A protein surface that mixes positive charges with exposed hydrophobic groups poses a double problem: a binder must cover the nonpolar parts without stranding the charges away from water. The site considered here, on the mRNA interferase YafQ from Bacteroidota, was such a surface, and it was largely helical. The binder was a nanobody of 117 residues. All structures described, and all gains, losses and neutral effects, were computed rather than measured.

Target sequence: MFEVVFTGTFKKDYKRCIKHRLGISALDELIKQLEKTGTVPRTNKPHLLSGNLSGYWECHVKPDWLLIWLKDETNKVITLVGTGTHFDLFR

Starting nanobody: EVQLVESGGGLVQPGGSLTLSCAASGFSISDAVMAWYRQAPGKKRELVAYIGDEGDIDYMKSVKGRFTISRDNAKNSVYLQMNSLRAEDTAVYYCAAHLLLTITTYWGQGTLVTVSS

Predicted structure:
Amino acid sequence: MFEVVFTGTFKKDYKRCIKHRLGISALDELIKQLEKTGTVPRTNKPHLLSGNLSGYWECHVKPDWLLIWLKDETNKVITLVGTGTHFDLFR
Amino acid sequence: EVQLVESGGGLVQPGGSLTLSCAASGFSISDAVMAWYRQAPGKKRELVAYIGDEGDIDYMKSVKGRFTISRDNAKNSVYLQMNSLRAEDTAVYYCAAHLLLTITTYWGQGTLVTVSS
């Protein structure tokens, strides 16, 4: 089991996903799986980011909807740092 | 234990009105984005309206001007006033609480609204 923590930015992103009708249940299910196993299904295409975001994980909640987190394997902590469409995350 | 209990659904004629109620327990609604969703047979659940933790309100396009979401923090309850009902509004309506502190969503059991002549 992992402890899941949230940044202030993630909380704002989460509310925006609700407002934009992105289907929040899909995200909630992935967060629950991250808590249980520290991973998401392969169908969500999890991968490590590079460059300025090196060390962060990213996956697709839906094809145009991203989830970004930092994983601490040693302390069993996942920090959710961002979610939303590519436009909303990188504008 | 978090619970959401909807009530107020029923059969109504086109043009009629209903008020849905959602009583929350186990958390304070002032800390949540409270929302009404609906699901018609064979369709995906869709967000109808929400009222945010800061009092911000939004509606889906087809109900704007006809539906009003409100909250009563003292009663820990959320309401959906539905006016000028149409056959297309027929669905099971769900109250939802999106708790921002824990990033968790709780769902009510649903209440059926049928709009039929």

Residues were numbered sequentially along each chain, not by an antibody convention. In the starting model, the binder's CDR2 loop faced basic target residues: D53 and D56 paired with K15, D58 paired with R21, and Y50 lay against K19. The binder's V33, in CDR1, also touched K15, while its framework residue L47 met target I18 and R21. From CDR3, H98 rested on target I18, L100 on Y14, and I103 on F6, F10, K11 and Y14, and T105 hydrogen-bonded to Y14 and D28. Each step modified the best design so far, and only improvements were carried forward.

In step 1, the L100Q variant was predicted to perform far worse against the target than the starting design. Leucine had lain against the ring of target Y14, whereas the glutamine variant could not be placed reliably on the target. A polar amide was probably a poor substitute for that hydrophobic contact.

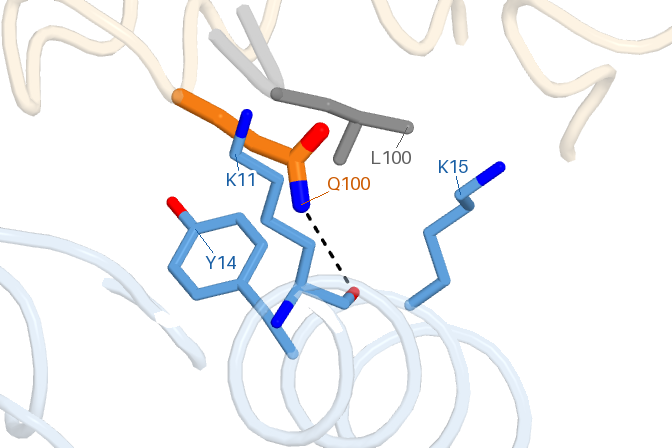
L100Q beside target K11, Y14 and K15, with the old side chain in gray, the new one in orange and target residues in blue. The close-ups each come from a single predicted structure, whose polar contacts are dashed; some don't hold up in repeat predictions, and the text doesn't count them.

In step 2, E54W and D56E together in CDR2 were expected to lower affinity. Binder E54 had only grazed target K15, while D56 had formed a salt bridge with it. The variant gave no dependable model of the complex, and this step alone could not assign the loss to either mutation.

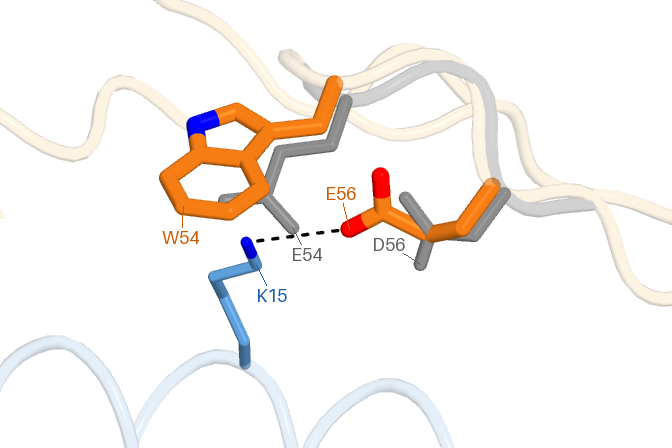
E54W and D56E near target K15.

For T104R, in step 3, the computed result was tighter binding, and the mutation was kept. This CDR3 threonine had scarcely reached target Y14, but the long, positive arginine formed a salt bridge with target E35. That pairing may have helped, although binder D56 lost its bridge to K15 and I103 its contact with K11.

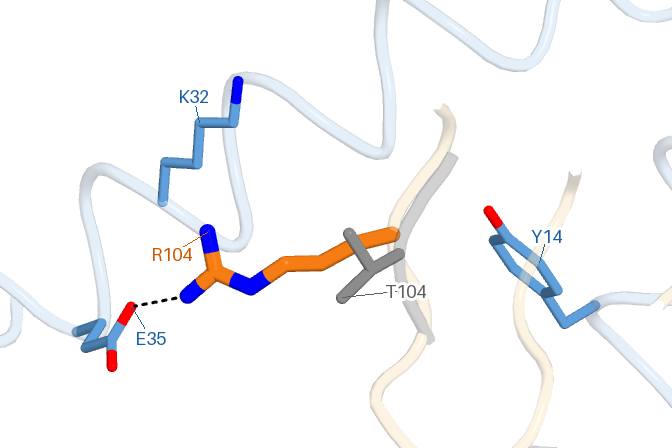
T104R with target Y14, K32 and E35.

In step 4, T105H, when placed in the best design so far, shifted predicted binding very unfavorably. Threonine had hydrogen-bonded to target Y14 and D28, and with histidine no convincing bound arrangement emerged. The larger ring presumably could not reproduce the geometry of the small hydroxyl group.

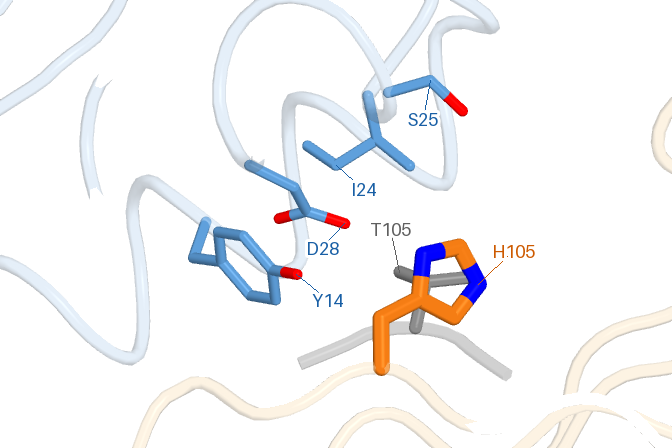
T105H among target Y14, I24, S25 and D28.

D58I, in step 5, was unfavorable for modelled binding. The CDR2 aspartate by now only brushed target R21, and isoleucine leaned on target K19 instead. Binder Y50 gained contact with I18, but L47 lost its backbone hydrogen bond to R21. The added packing apparently did not repay the disturbance around the arginine.

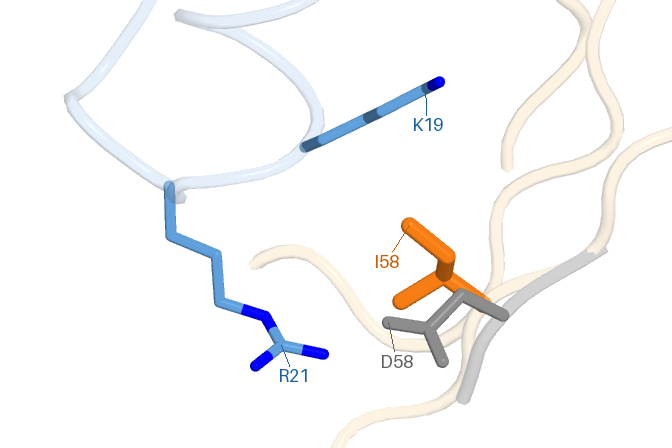
D58I with target K19 and R21.

In step 6, the L100E variant was predicted to perform worse than the best design so far. Leucine had covered target Y14 and K15; glutamate left Y14 and formed a salt bridge with K15. Elsewhere, binder D58 paired with R21 and both L101 and I103 engaged K11, while R104 released E35. Charge pairing may explain why glutamate cost less than glutamine, but neither matched leucine.

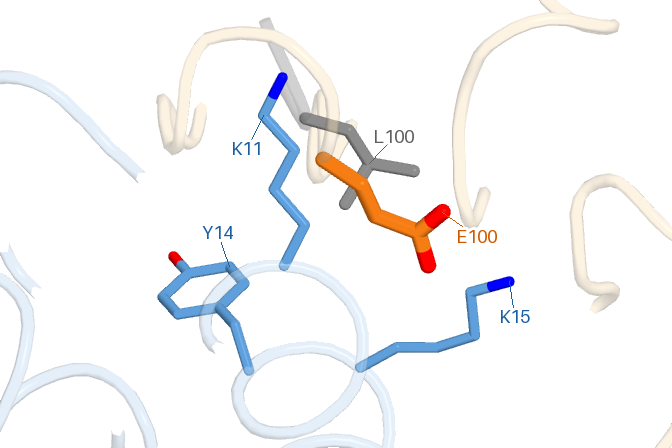
L100E beside target K11, Y14 and K15.

Y50W and T102M, combined in step 7, were expected to reduce affinity. Tryptophan lay against target K19 as tyrosine had, and binder residue 102 stayed at the fringe of target F6. Binder D58 even gained a salt bridge to R21, so the contacts did not explain the decline.

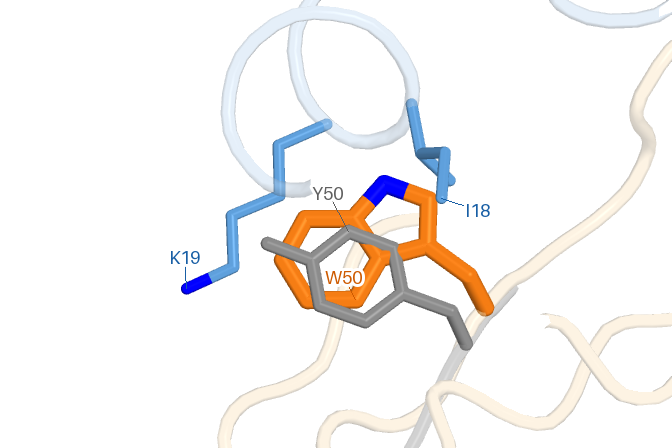
Y50W with target I18 and K19.

For G52D, in step 8, the calculation gave tighter binding, and the mutation joined T104R in the best design so far. Glycine, lacking a side chain, had made no persistent contact. Aspartate lay against target K15 and K19 and formed salt bridges with both, and nearby binder E54 also paired with K15. The likely benefit was a negative charge placed where lysines one helical turn apart could share it.

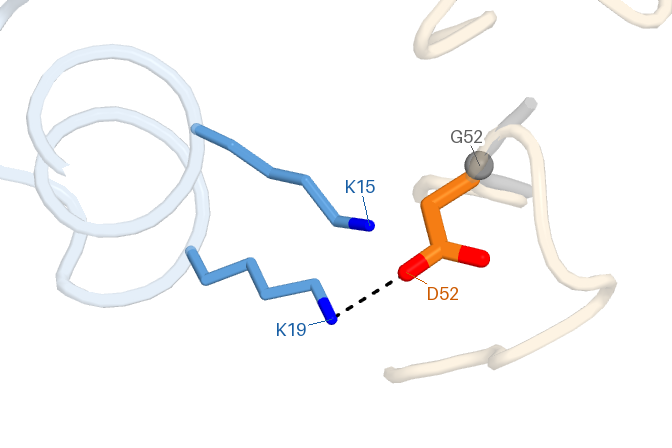
G52D with target K15 and K19.

In step 9, D56E left predicted binding about where it was and was not retained. Binder D56 now paired with target K19, and the longer glutamate preserved that bridge. This tolerance suggested that E54W had caused the loss in step 2, although the surrounding design had since changed.

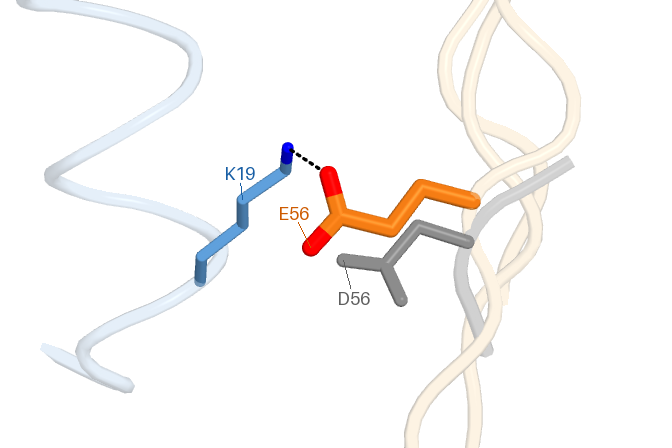
D56E beside target K19.

Y59D, in step 10, was essentially neutral for modelled binding, and tyrosine stayed. Either residue at this CDR2 position made a backbone hydrogen bond to target R21. A main-chain interaction can survive a drastic change of side chain, which probably accounted for the indifference.

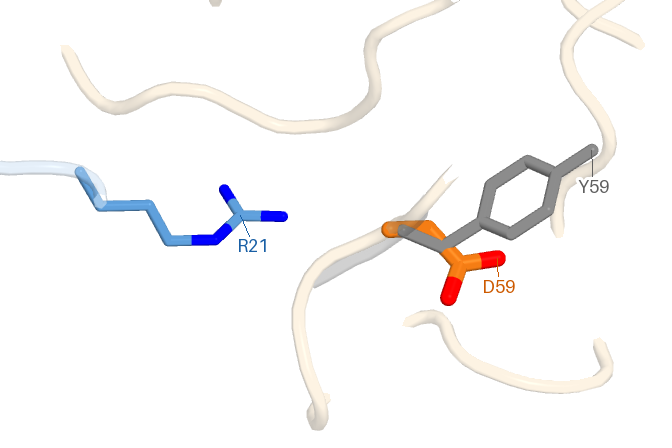
Y59D beside target R21.

In step 11, the H98W variant fared worse in the prediction than the best design so far. Histidine had rested on target I18, and tryptophan spread across Y14, I18 and I24. Binder Y50 also reached I18, but D52 lost its hold on K19 and L47 its hydrogen bond to R21. The bulky ring seemed to gain local packing at the expense of polar contacts elsewhere.

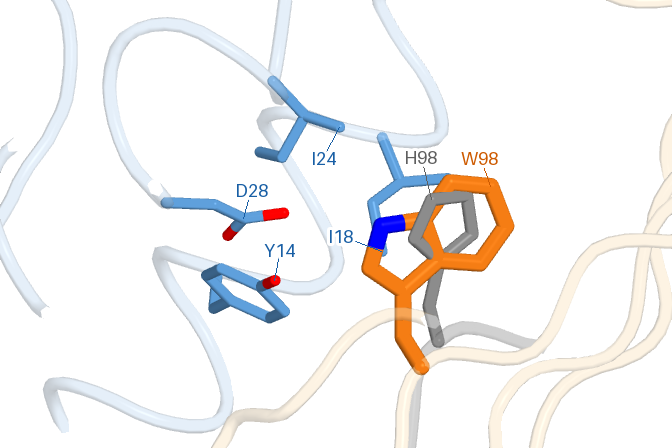
H98W among target Y14, I18, I24 and D28.

D52K, in step 12, was expected to lower affinity sharply. Aspartate had bridged target K15 and K19, and after the charge reversal the binder had no trustworthy position on the target. Repulsion among the lysines was the natural inference, consistent with the earlier gain from an acid here.

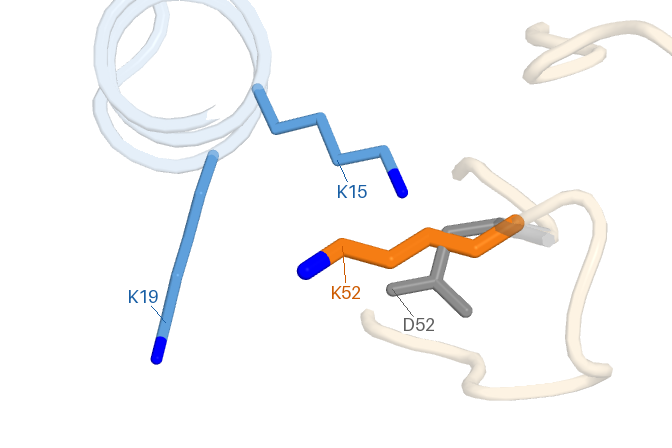
D52K with target K15 and K19.

For I103Q with T105I, in step 13, computed binding was much weaker. Glutamine touched target F6 and I31 but abandoned F10 and Y14. Isoleucine at 105 pressed against target I24 and D28, with no hydroxyl to continue threonine's hydrogen bonds. Binder D52 also parted from K19, and Y59 lost its bond to R21. Either the polar group at an aromatic patch or the nonpolar group beside an acid could have been responsible.

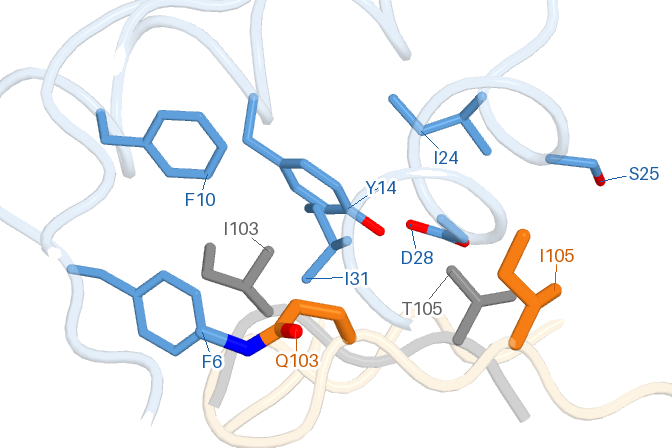
I103Q and T105I with target F6, F10, Y14, I24, D28 and I31.

In step 14, T102G and T105A together shifted predicted binding strongly for the worse. Binder residue 102 remained marginal to target F6, while alanine at 105 lost the hydrogen bonds to Y14 and D28. The binder's D52 and Y59 again lost their links to K19 and R21, though Y50 and D58 gained contacts. T105A was not tested alone, but every variant lacking T105 had done far worse, which pointed to its hydroxyl.

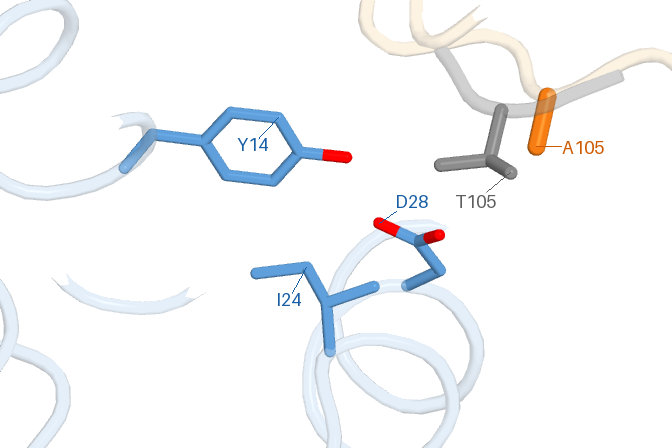
T105A near target Y14, I24 and D28.

L101T with R104S, in step 15, was favorable for modelled binding, and both CDR3 mutations were carried forward. Binder residue 101 only skimmed target F6 before and after. Serine at 104 gave up the salt bridge to E35 and lightly touched Y14 and D28. These contacts did not explain the gain, nor could either mutation be credited alone, but the E35 bridge was evidently dispensable.

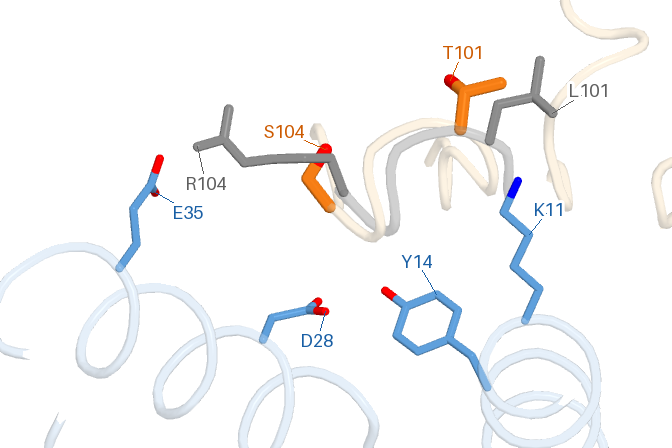
L101T and R104S with target K11, Y14, D28 and E35.

In step 16, the variant carrying D52N and L100F was predicted to perform worse than this new best design. Neutral asparagine still touched target K15 but lost the salt bridges to K15 and K19. Phenylalanine kept leucine's contacts and added target K11. Binder D53, H98 and I103 gained contacts, while T105 lost its hydrogen bond to Y14. The missing charge was a plausible cause, but so was crowding by the larger ring.

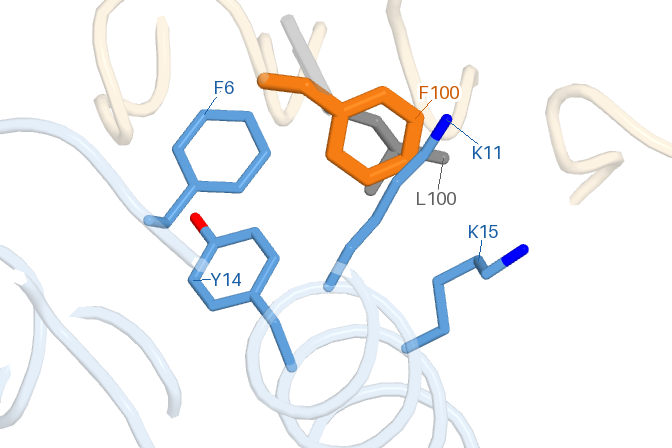
L100F among target F6, K11, Y14 and K15.

T101F, in step 17, was expected to lower affinity. Phenylalanine, like threonine, hardly reached target F6, so the contacts offered no explanation. A preference for a small or polar residue here would fit both this result and step 15, but remained conjecture.

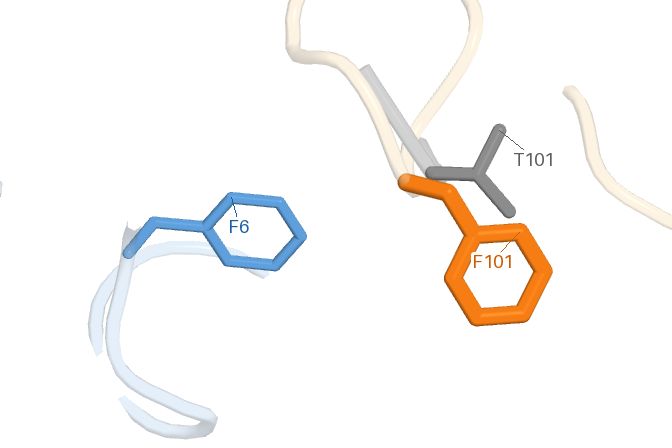
T101F near target F6.

For E54P, in step 18, the computed outcome was weaker binding. Glutamate had paired with target K15, whereas proline made no lasting contact. Binder D53 lost its own bridge to K15, and V33 lost the contact it had by then with I18. Besides removing a charge, proline restricts the backbone and may have reshaped CDR2.

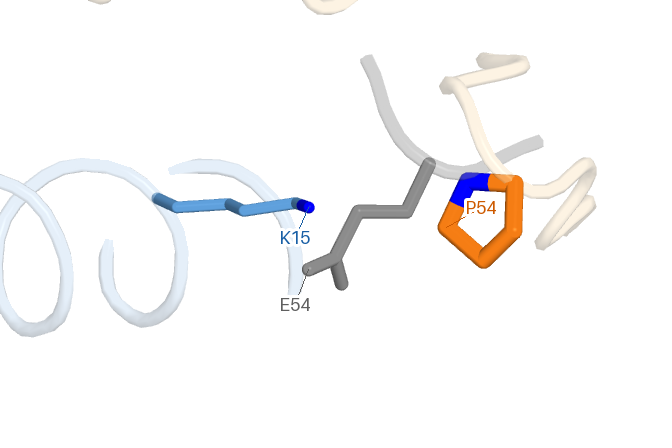
E54P beside target K15.

In step 19, D58I, placed this time in a design containing D52, T101 and S104, shifted predicted binding unfavorably. As in step 5, a glancing contact with target R21 gave way to packing against K19, binder Y50 reached I18, and L47 lost its hydrogen bond to R21. The repetition suggested a local cost, independent of the intervening mutations.

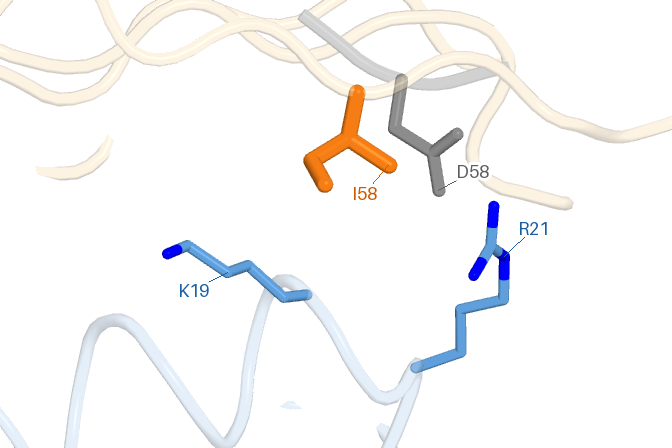
D58I near target K19 and R21.

The best design overall came from step 15 and differed from the start by G52D, L101T and T104S. It was predicted to bind far better than the starting nanobody, and its interface was modelled with moderate confidence.

Final nanobody: EVQLVESGGGLVQPGGSLTLSCAASGFSISDAVMAWYRQAPGKKRELVAYIDDEGDIDYMKSVKGRFTISRDNAKNSVYLQMNSLRAEDTAVYYCAAHLLTTISTYWGQGTLVTVSS

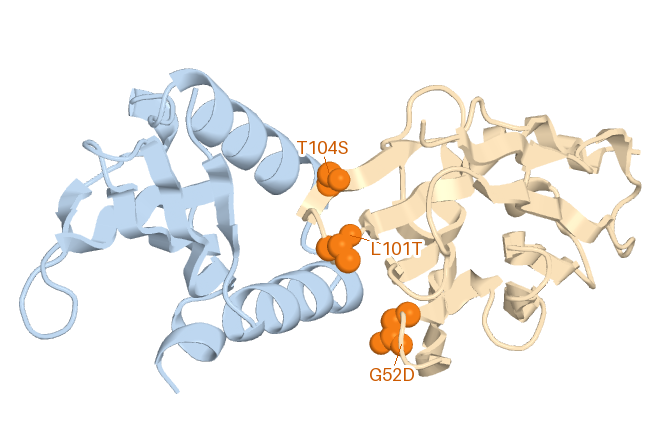
The whole final complex, with the target in pale blue, the binder in pale orange and the side chains that differ from the start as orange spheres.

Taken together, the predictions favored a binder that met each part of this site with different chemistry. Opposite target K15 and K19, they favored an acidic CDR2, with aspartate at 52 supported by D53, E54 and either acid at 56. Over target F6, F10 and Y14, they favored the aliphatic L100 and I103, with T105 supplying a small hydroxyl-bearing side chain to Y14 and D28. Binder V33, L47 and H98 covered target I18, and Y50 lay along K19. Target R21 was held by backbone hydrogen bonds involving L47 and residue 59, and aspartate was preferred to isoleucine at neighboring position 58. At the periphery, the small polar pair T101 and S104 did best.

The changes to avoid, by the same predictions, were a positive charge at 52, proline at 54, polar replacements for L100 and any of the tested substitutions of T105. Larger aromatic residues never improved a variant, even when they touched more of the target, and added packing repeatedly came at the price of an existing salt bridge or hydrogen bond.